# A nanobody against a Bacillus DUF2187 domain-containing protein

The nanobody covers a surface of this Bacillus DUF2187 domain-containing protein made up of a short helix, nearby loops and several strands, one running into the chain's tail.

Target sequence: MERTISTIKQGDYVQFPHRKDSSLKLTGYVVNILTNTIVVDISEMILSGKYKDIDTRQVVKHGRYKKVRVRKNKAS

Starting nanobody: EVQLVESGGGLVQPGGSLTLSCAASGFTFSSSGMAWYRQAPGKKRELVAGIVSDDYTHYMDSVKGRFTISRDNAKNSVYLQMNSLRAEDTAVYYCATLSLLSSSLTVVPVEIFWGQGTLVTVSS

This is the structural model for those sequences.
Amino acid sequence: MERTISTIKQGDYVQFPHRKDSSLKLTGYVVNILTNTIVVDISEMILSGKYKDIDTRQVVKHGRYKKVRVRKNKAS
Amino acid sequence: EVQLVESGGGLVQPGGSLTLSCAASGFTFSSSGMAWYRQAPGKKRELVAGIVSDDYTHYMDSVKGRFTISRDNAKNSVYLQMNSLRAEDTAVYYCATLSLLSSSLTVVPVEIFWGQGTLVTVSS
């Protein structure tokens, strides 16, 4: 099962494969945690200009995502 | 060096309006996604609105129809028009630029830069 029983929580960033193209990885933050799934908001990834015409809310089964870090920098 | 300078915050009454501005430099503005985040006291910072182009904008549900994000690439500026303001909109608002970090054959997470913020207070 989960290699780490990490406590996934709202606001965590996750990466997961696109449902129809597993070579395409999507990144976003968790907005809701349900019994069998999480809901991930990928609007930041879309707003960075690379992926368009993909729904901003993605439903991902537990076990199909991993936690990742987003680089966050204070501008001068 | 990325620089983001927000302005336009202040005290307004409920139902009022404000326009926030953000002057950007130190990166290729016209090819970068821009966003406004906000953080109320004791709450996590949240994405309010974002813009890639005039044809592609994104808004959080609670601000749709009230807030409008826009950009002026000639002035390296992004704006947030806030109408029908509510007490719940009270927060520090941050301008941000978002860029996709890329490596080799894999898509990498977004890199986010934030400014210093501008305070919006909505109070009777």

All structures and binding changes here are computed predictions, not observations. Numbering is sequential along each chain. Changed residues are always the binder's, and the partners they touch are the target's. Each variant is made from the running best, initially the starting nanobody, which cannot be reliably placed on the target.

## The CDR2 and CDR3 loops

Do valine in place of Tyr56, glutamine in place of Ile112 and threonine in place of Phe113 enhance affinity, reduce it or leave it alone? They reduce predicted affinity. Neither design docks convincingly, so contacts cannot explain why.

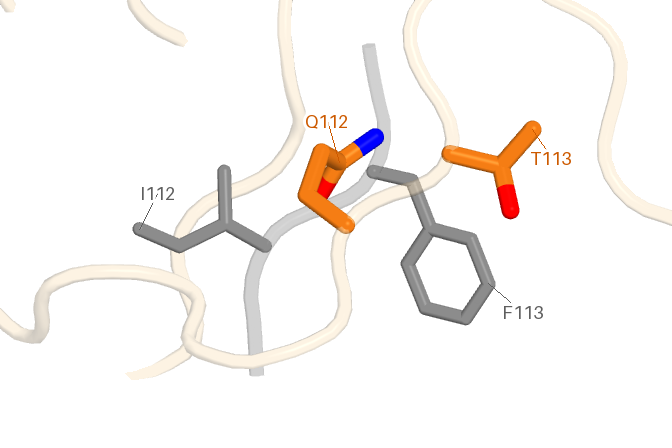
Gln112 and Thr113 are orange and the overlaid old side chains gray, with no target residue (blue elsewhere) near enough to draw. Throughout, dashed lines are the polar contacts of just the one model drawn; the description keeps to bonds found in a majority of the models.

Does tyrosine in place of His58 make the binder less effective? No, it is predicted to bind about equally well. Its placement stays uncertain, and the change is not kept.

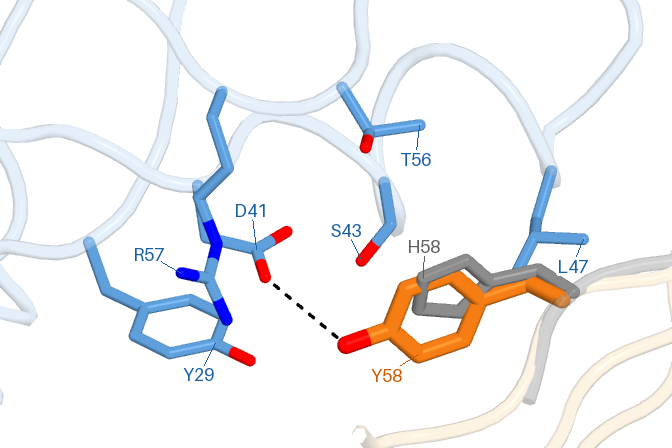
Tyrosine in place of His58, with target Ser43, Leu47 and Thr56.

Do tryptophan in place of Ile51 and tyrosine in place of Leu98 undermine the running best? Yes, modelled binding weakens, with no dependable structure to suggest a cause.

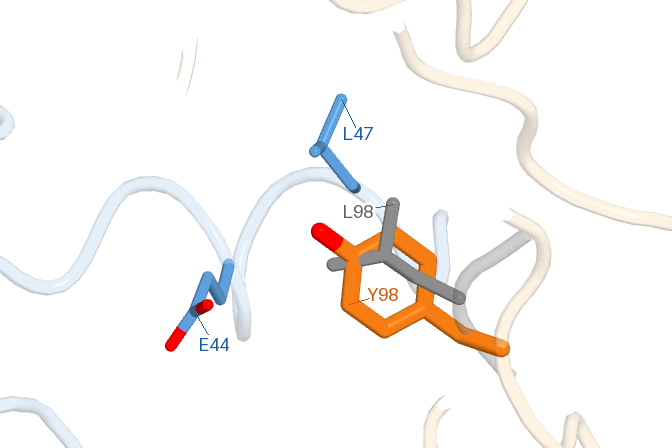
Tyrosine in place of Leu98, with target Glu44 and Leu47.

Are lysine in place of His58 and methionine in place of Ile112 favorable, unfavorable or neutral? Together they are unfavorable for predicted affinity, and the contacts remain unknown.

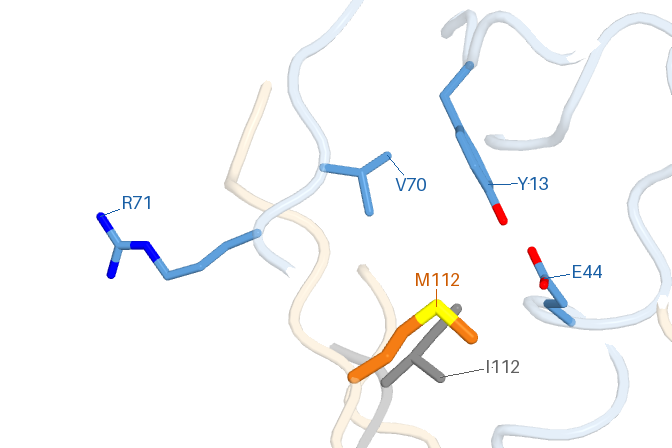
Methionine in place of Ile112, with target Tyr13, Val70 and Arg71.

## Around the target's helix

Does asparagine in place of Val52, whose contacts are undefined, render the binder less effective? No, it is predicted to bind better and becomes the running best. The nanobody now takes a definite position, with Asn52 against target Leu47. A small polar side chain may suit the helix's end, where backbone groups are exposed.

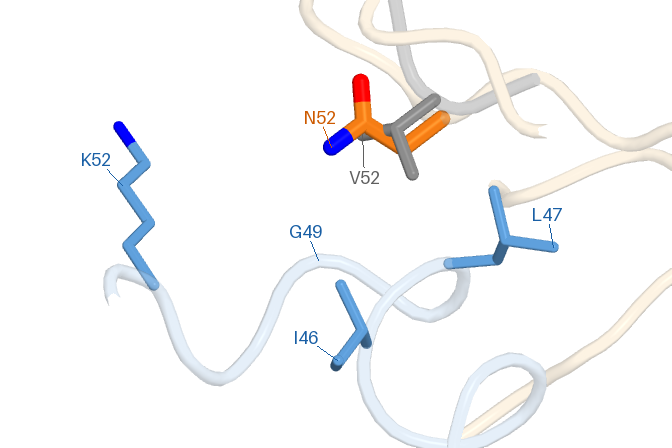
Asparagine in place of Val52, with target Ile46, Leu47 and Gly49.

Binder Gly50 grazes target Leu47, and Ser99 grazes Ser48. Do proline in place of Gly50 and threonine in place of Ser99 undercut the running best? No, predicted binding improves, and both are carried forward. Pro50 rests on Leu47, while Thr99 has no lasting partner. The binder shifts, bringing its Tyr56 onto Lys52 and His58 onto Ile46. This reseating may explain the gain, though neither change is isolated.

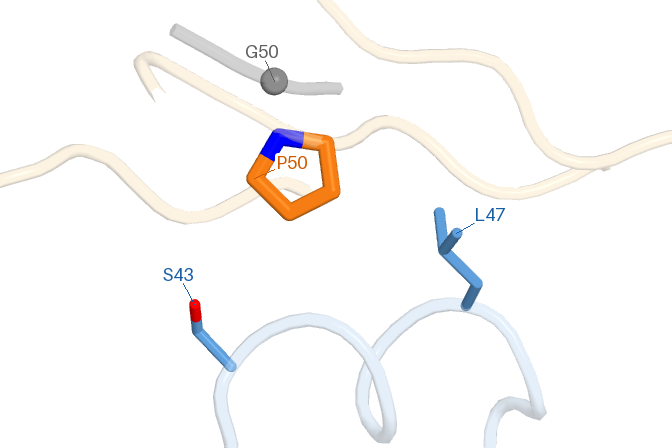
Proline in place of Gly50, with target Ser43 and Leu47.

Gly33, in CDR1, only brushes target Leu47. Is isoleucine in place of Gly33 affinity-enhancing, affinity-reducing or neutral? It is strongly affinity-reducing in the prediction. Ile33 still hardly reaches Leu47, while binder His58 loses Ile46 and Leu98 loses Leu47. In this setting, the added bulk seems to unsettle other contacts.

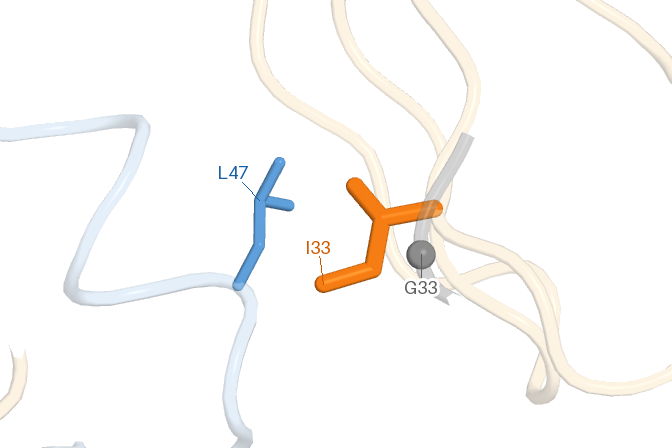
Isoleucine in place of Gly33, with target Leu47.

## CDR3 along the target's strands

Binder His58 touches Ile46 and Thr56, Leu105 meets Ser23 and Lys25, and Pro109 nestles against Tyr13, Thr27 and Val70. Do arginine in place of His58, phenylalanine in place of Leu105 and valine in place of Pro109 make binding less effective? Yes, far less in the model. No reliable placement remains, so the blame cannot be divided.

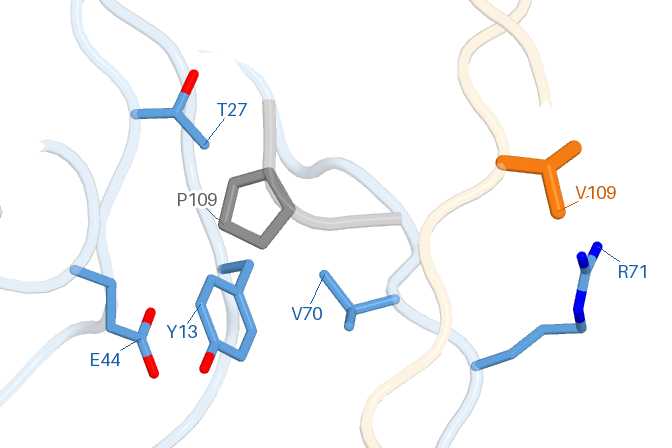
Valine in place of Pro109, overlaid on the earlier pose, with target Tyr13, Thr27 and Val70.

Binder Val107 touches Thr27, Ser48 and Tyr51, while Ile112 lies against Tyr13 and Val70 and pairs its backbone with Arg71 and Asn73. Do tryptophan in place of Val107 and glutamate in place of Ile112 undermine this arrangement? Yes, predicted binding falls sharply and the docking becomes uncertain. Bulk at 107 or charge against nonpolar surface at 112 could be responsible.

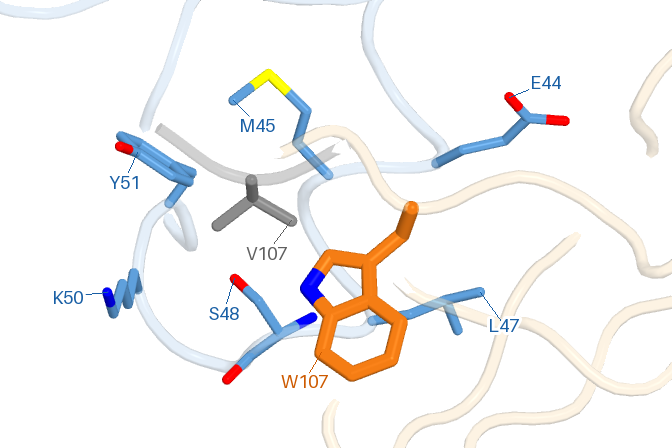
Tryptophan in place of Val107, overlaid on the earlier pose, with target Ser48 and Tyr51.

Binder Val110 pairs backbones with Arg71, while Glu111 forms a salt bridge to that arginine and a hydrogen bond to Asn73. Do glutamine in place of Val110 and serine in place of Glu111 raise, lower or preserve affinity? They lower computed affinity. The backbone pairing survives and Ser111 still touches Arg71, but the salt bridge and the glutamate's hydrogen bond disappear, a likely cost of a short, uncharged side chain.

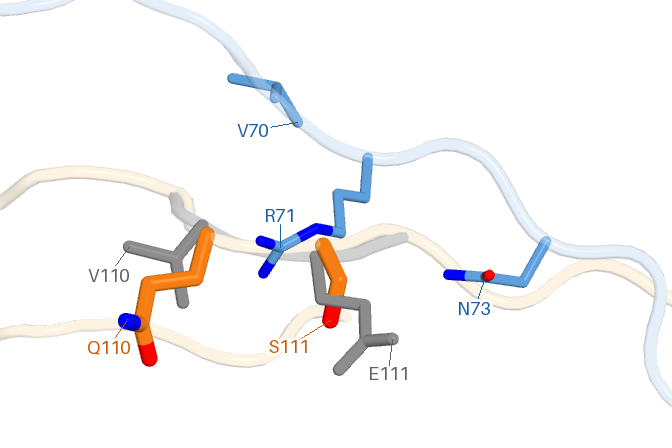
Binder Gln110 and Ser111, with target Val70, Arg71 and Asn73.

## The helix, its adjoining loop and the strand edge

Binder Gly33 skims target Leu47, Pro50 presses on it, and Ser104 lightly touches Leu24 and Lys50. Do isoleucine in place of Gly33, glycine in place of Pro50 and glycine in place of Ser104 leave the binder less effective? No, it is predicted to be far more effective and becomes the running best.

Ile33 now sits against Leu47, Asn52 hydrogen-bonds to that leucine's backbone, and Tyr56 gains Leu47 and Gly49. Gly104 makes a backbone hydrogen bond to Lys50, perhaps helped by glycine's flexibility. Since Ile33 alone hurts, its effect depends on its companions. Plausibly, removing the proline frees room for it at Leu47.

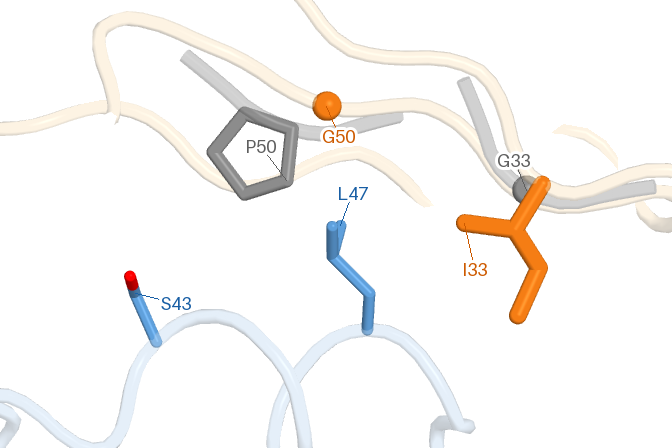
Glycine in place of Pro50 and isoleucine in place of Gly33, with target Ser43 and Leu47.

Binder Ser102 scarcely reaches Lys50, while Pro109 leans on Tyr13 and Thr27. Do proline in place of Ser102 and histidine in place of Pro109 erode what the running best does well? Yes, expected binding drops greatly. Pro102 stays peripheral, while His109 leaves both partners and merely brushes Arg69 and Arg71. Losing the compact ring's fit at 109 may contribute.

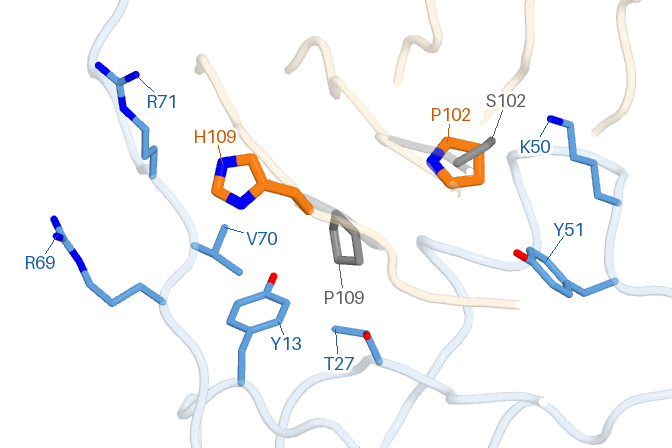
Binder Pro102 and His109, with target Tyr13, Thr27, Lys50 and Arg71.

Binder Leu100 touches Ser48, and Val107 fits against Ser48, Lys50 and Tyr51. Are histidine in place of Leu100 and isoleucine in place of Val107 helpful, harmful or neutral? They are very harmful to predicted affinity. His100 hydrogen-bonds to Glu44's backbone, but Ile107 stops packing against Tyr51, Leu105 loses its bond to that tyrosine, and Pro109 leaves Tyr13. The new bond apparently cannot offset a poorly seated CDR3.

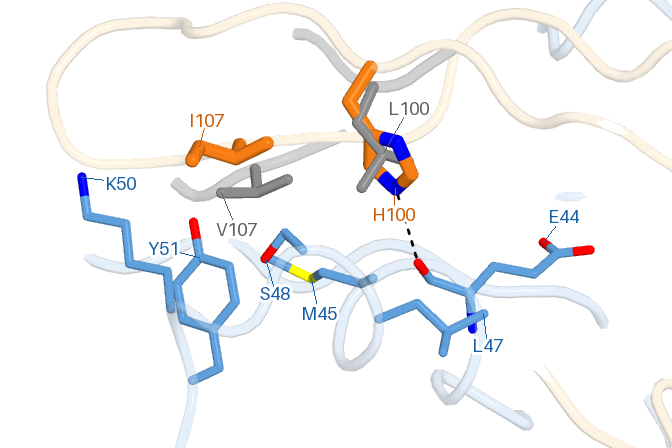
Binder His100 and Ile107, with target Glu44, Ser48 and Tyr51.

Binder Ile33 contacts target Leu47, Val107 contacts Ser48, Lys50 and Tyr51, and Phe113 contacts Asn73. Do valine in place of Ile33, leucine in place of Val107 and leucine in place of Phe113 make binding less effective? Yes, according to the model. Val33 and Leu113 keep their partners, but Leu107 loses its packing against Tyr51. Although binder Thr106 gains contacts, Leu105 and Pro109 suffer the same losses as before, again suggesting a disturbed CDR3.

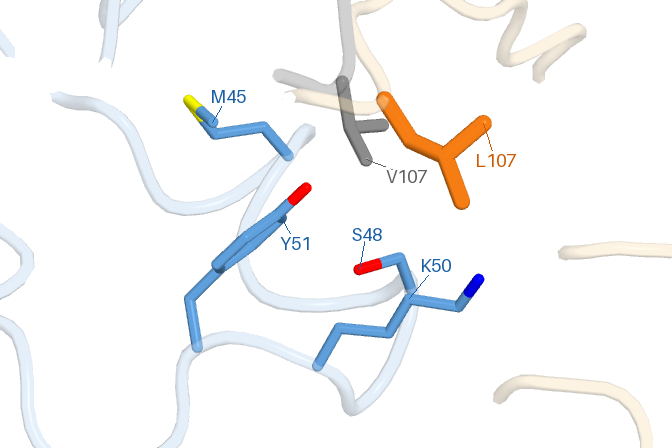
Leucine in place of Val107, with target Ser48, Lys50 and Tyr51.

Does histidine in place of Leu98, which lies against target Glu44, undermine the running best? Yes, predicted binding is much weaker. His98 still meets Glu44, while the binder's own Leu47 trades a backbone hydrogen bond to Tyr29 for contact with Ser43. A polar ring may fit poorly here, but the contacts hardly explain so large a loss.

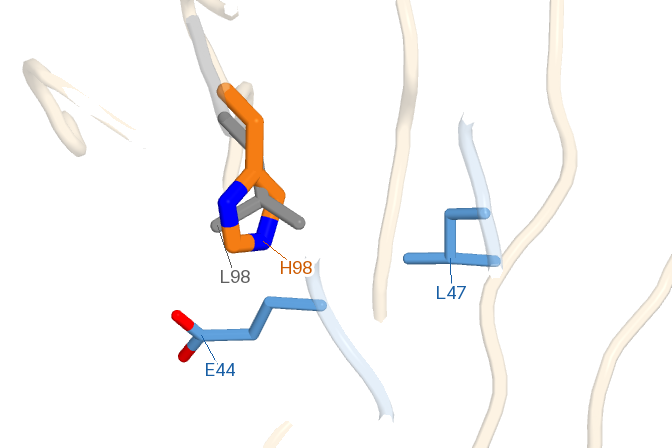
Histidine in place of Leu98, with target Glu44 and Leu47.

Binder Gly50 grazes target Leu47, Tyr56 spans Ile46, Leu47, Gly49 and Lys52, and Leu100 meets Ser48. Do glutamate in place of Gly50, histidine in place of Tyr56 and isoleucine in place of Leu100 enhance, reduce or maintain affinity? They greatly reduce modelled affinity, leaving no trustworthy complex. Charge beside Leu47 and a smaller ring at 56 are both possible causes.

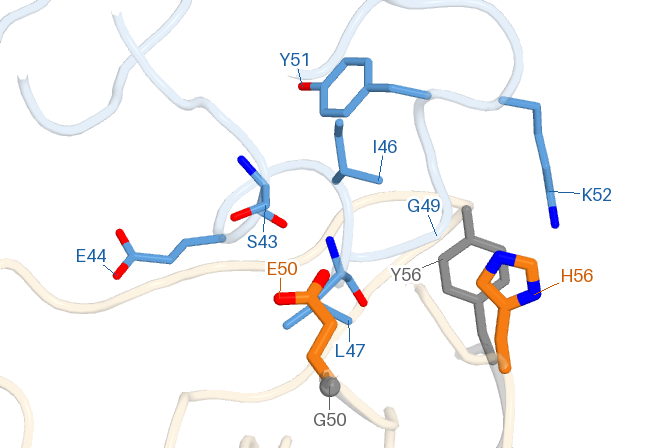
Binder Glu50 and His56, overlaid on the earlier pose, with target Ile46, Leu47 and Lys52.

Binder Val107 sits against Ser48, Lys50 and Tyr51, and Phe113 against Asn73. Do histidine in place of Val107 and tyrosine in place of Phe113 render the binder less effective? No, predicted binding is about equal, and the running best stays. His107 keeps all of valine's contacts, including the backbone bond to Tyr51, which may explain the tolerance. Tyr113 holds Asn73 and also reaches Ala75.

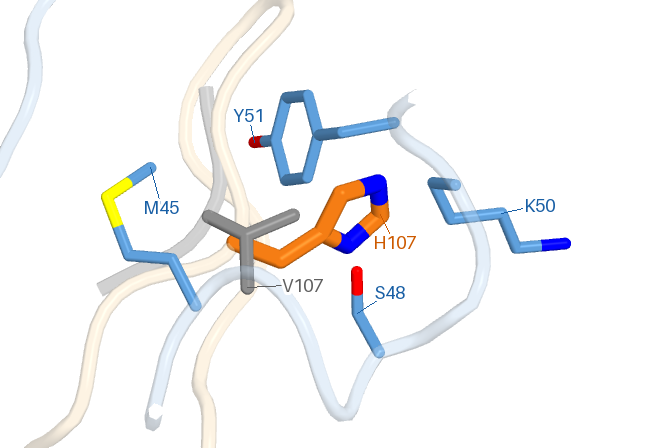
Histidine in place of Val107, with target Ser48, Lys50 and Tyr51.

Binder His58 touches Ser43, Ile46 and Leu47, Val110 pairs with Arg71, and Phe113 meets Asn73. Do phenylalanine in place of His58, glutamate in place of Val110 and leucine in place of Phe113 set back the running best? Yes, computed binding weakens. Glu110 adds a salt bridge to Arg71 and Leu113 keeps Asn73, but Phe58 exchanges Ile46 for Thr56. Poorer helix contact or the lost ring at 113 may outweigh the new charge pair.

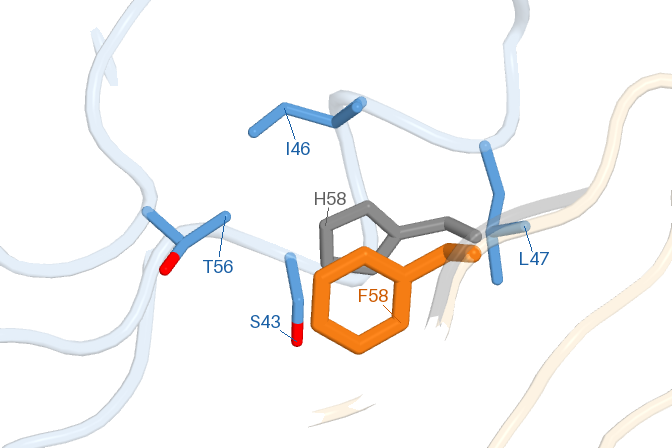
Phenylalanine in place of His58, with target Ser43, Ile46, Leu47 and Thr56.

Binder Val107 holds Ser48, Lys50 and Tyr51, Pro109 holds Tyr13 and Thr27, and Phe113 holds Asn73. Are leucine in place of Val107, isoleucine in place of Pro109 and leucine in place of Phe113 affinity-enhancing, affinity-reducing or neutral? They are strongly affinity-reducing in the prediction. Leu107's backbone bond moves from Tyr51 to Thr27, Ile109 touches Tyr13, Glu44 and Val70, and Leu113 keeps Asn73. Binder Glu111 loses its bond to Asn73, suggesting that CDR3 settles less favorably.

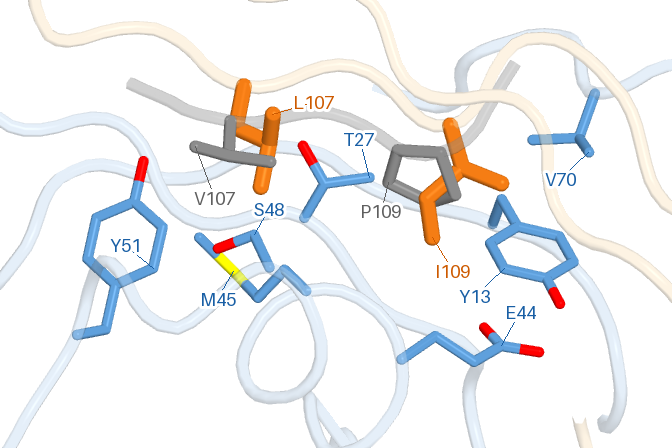
Binder Leu107 and Ile109, with target Tyr13, Thr27, Tyr51 and Val70.

## What this target wants from a binder

The best design overall differs from the start at Ile33, Asn52, Thr99 and Gly104, and is predicted to bind far better.

Its sequence: EVQLVESGGGLVQPGGSLTLSCAASGFTFSSSIMAWYRQAPGKKRELVAGINSDDYTHYMDSVKGRFTISRDNAKNSVYLQMNSLRAEDTAVYYCATLTLLSSGLTVVPVEIFWGQGTLVTVSS

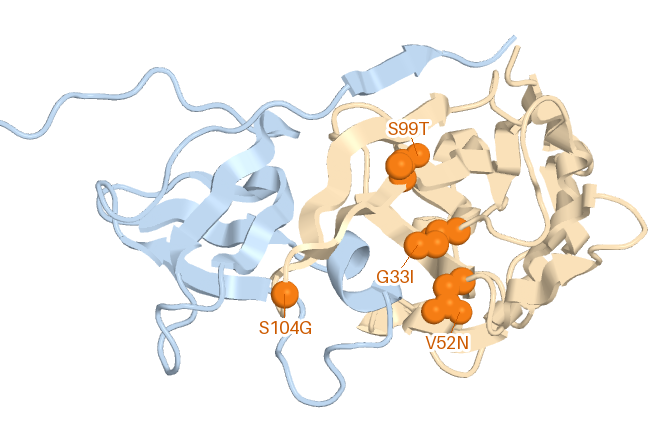
The whole complex, target pale blue and binder pale orange, with side chains that differ from the start as orange spheres.

The predictions favor surrounding target Leu47 with a hydrophobic Ile33, a hydrogen-bonding Asn52 and the rings of Tyr56 and His58. Ile33 is favored alongside Gly50 and Gly104, but not with Pro50 and Ser104. Binder Leu98 and Leu100 cover more of the helix at Glu44 and Ser48.

In CDR3, they favor backbone bonds to target Lys50 and Tyr51, a residue at 107 that keeps valine's contacts, and the compact Pro109 against Tyr13 and Thr27. Binder Val110, Ile112 and Trp114 pair backbones with the target's last strand and tail, supported by nonpolar packing at 112 and an acidic Glu111 facing Arg71.

Histidine at 98 is disfavored on its own. Replacing Pro109 or Glu111, putting glutamate at 50 or 112, and using leucine, isoleucine or tryptophan at 107 also accompany weaker predicted binding, though that evidence comes only from combined changes.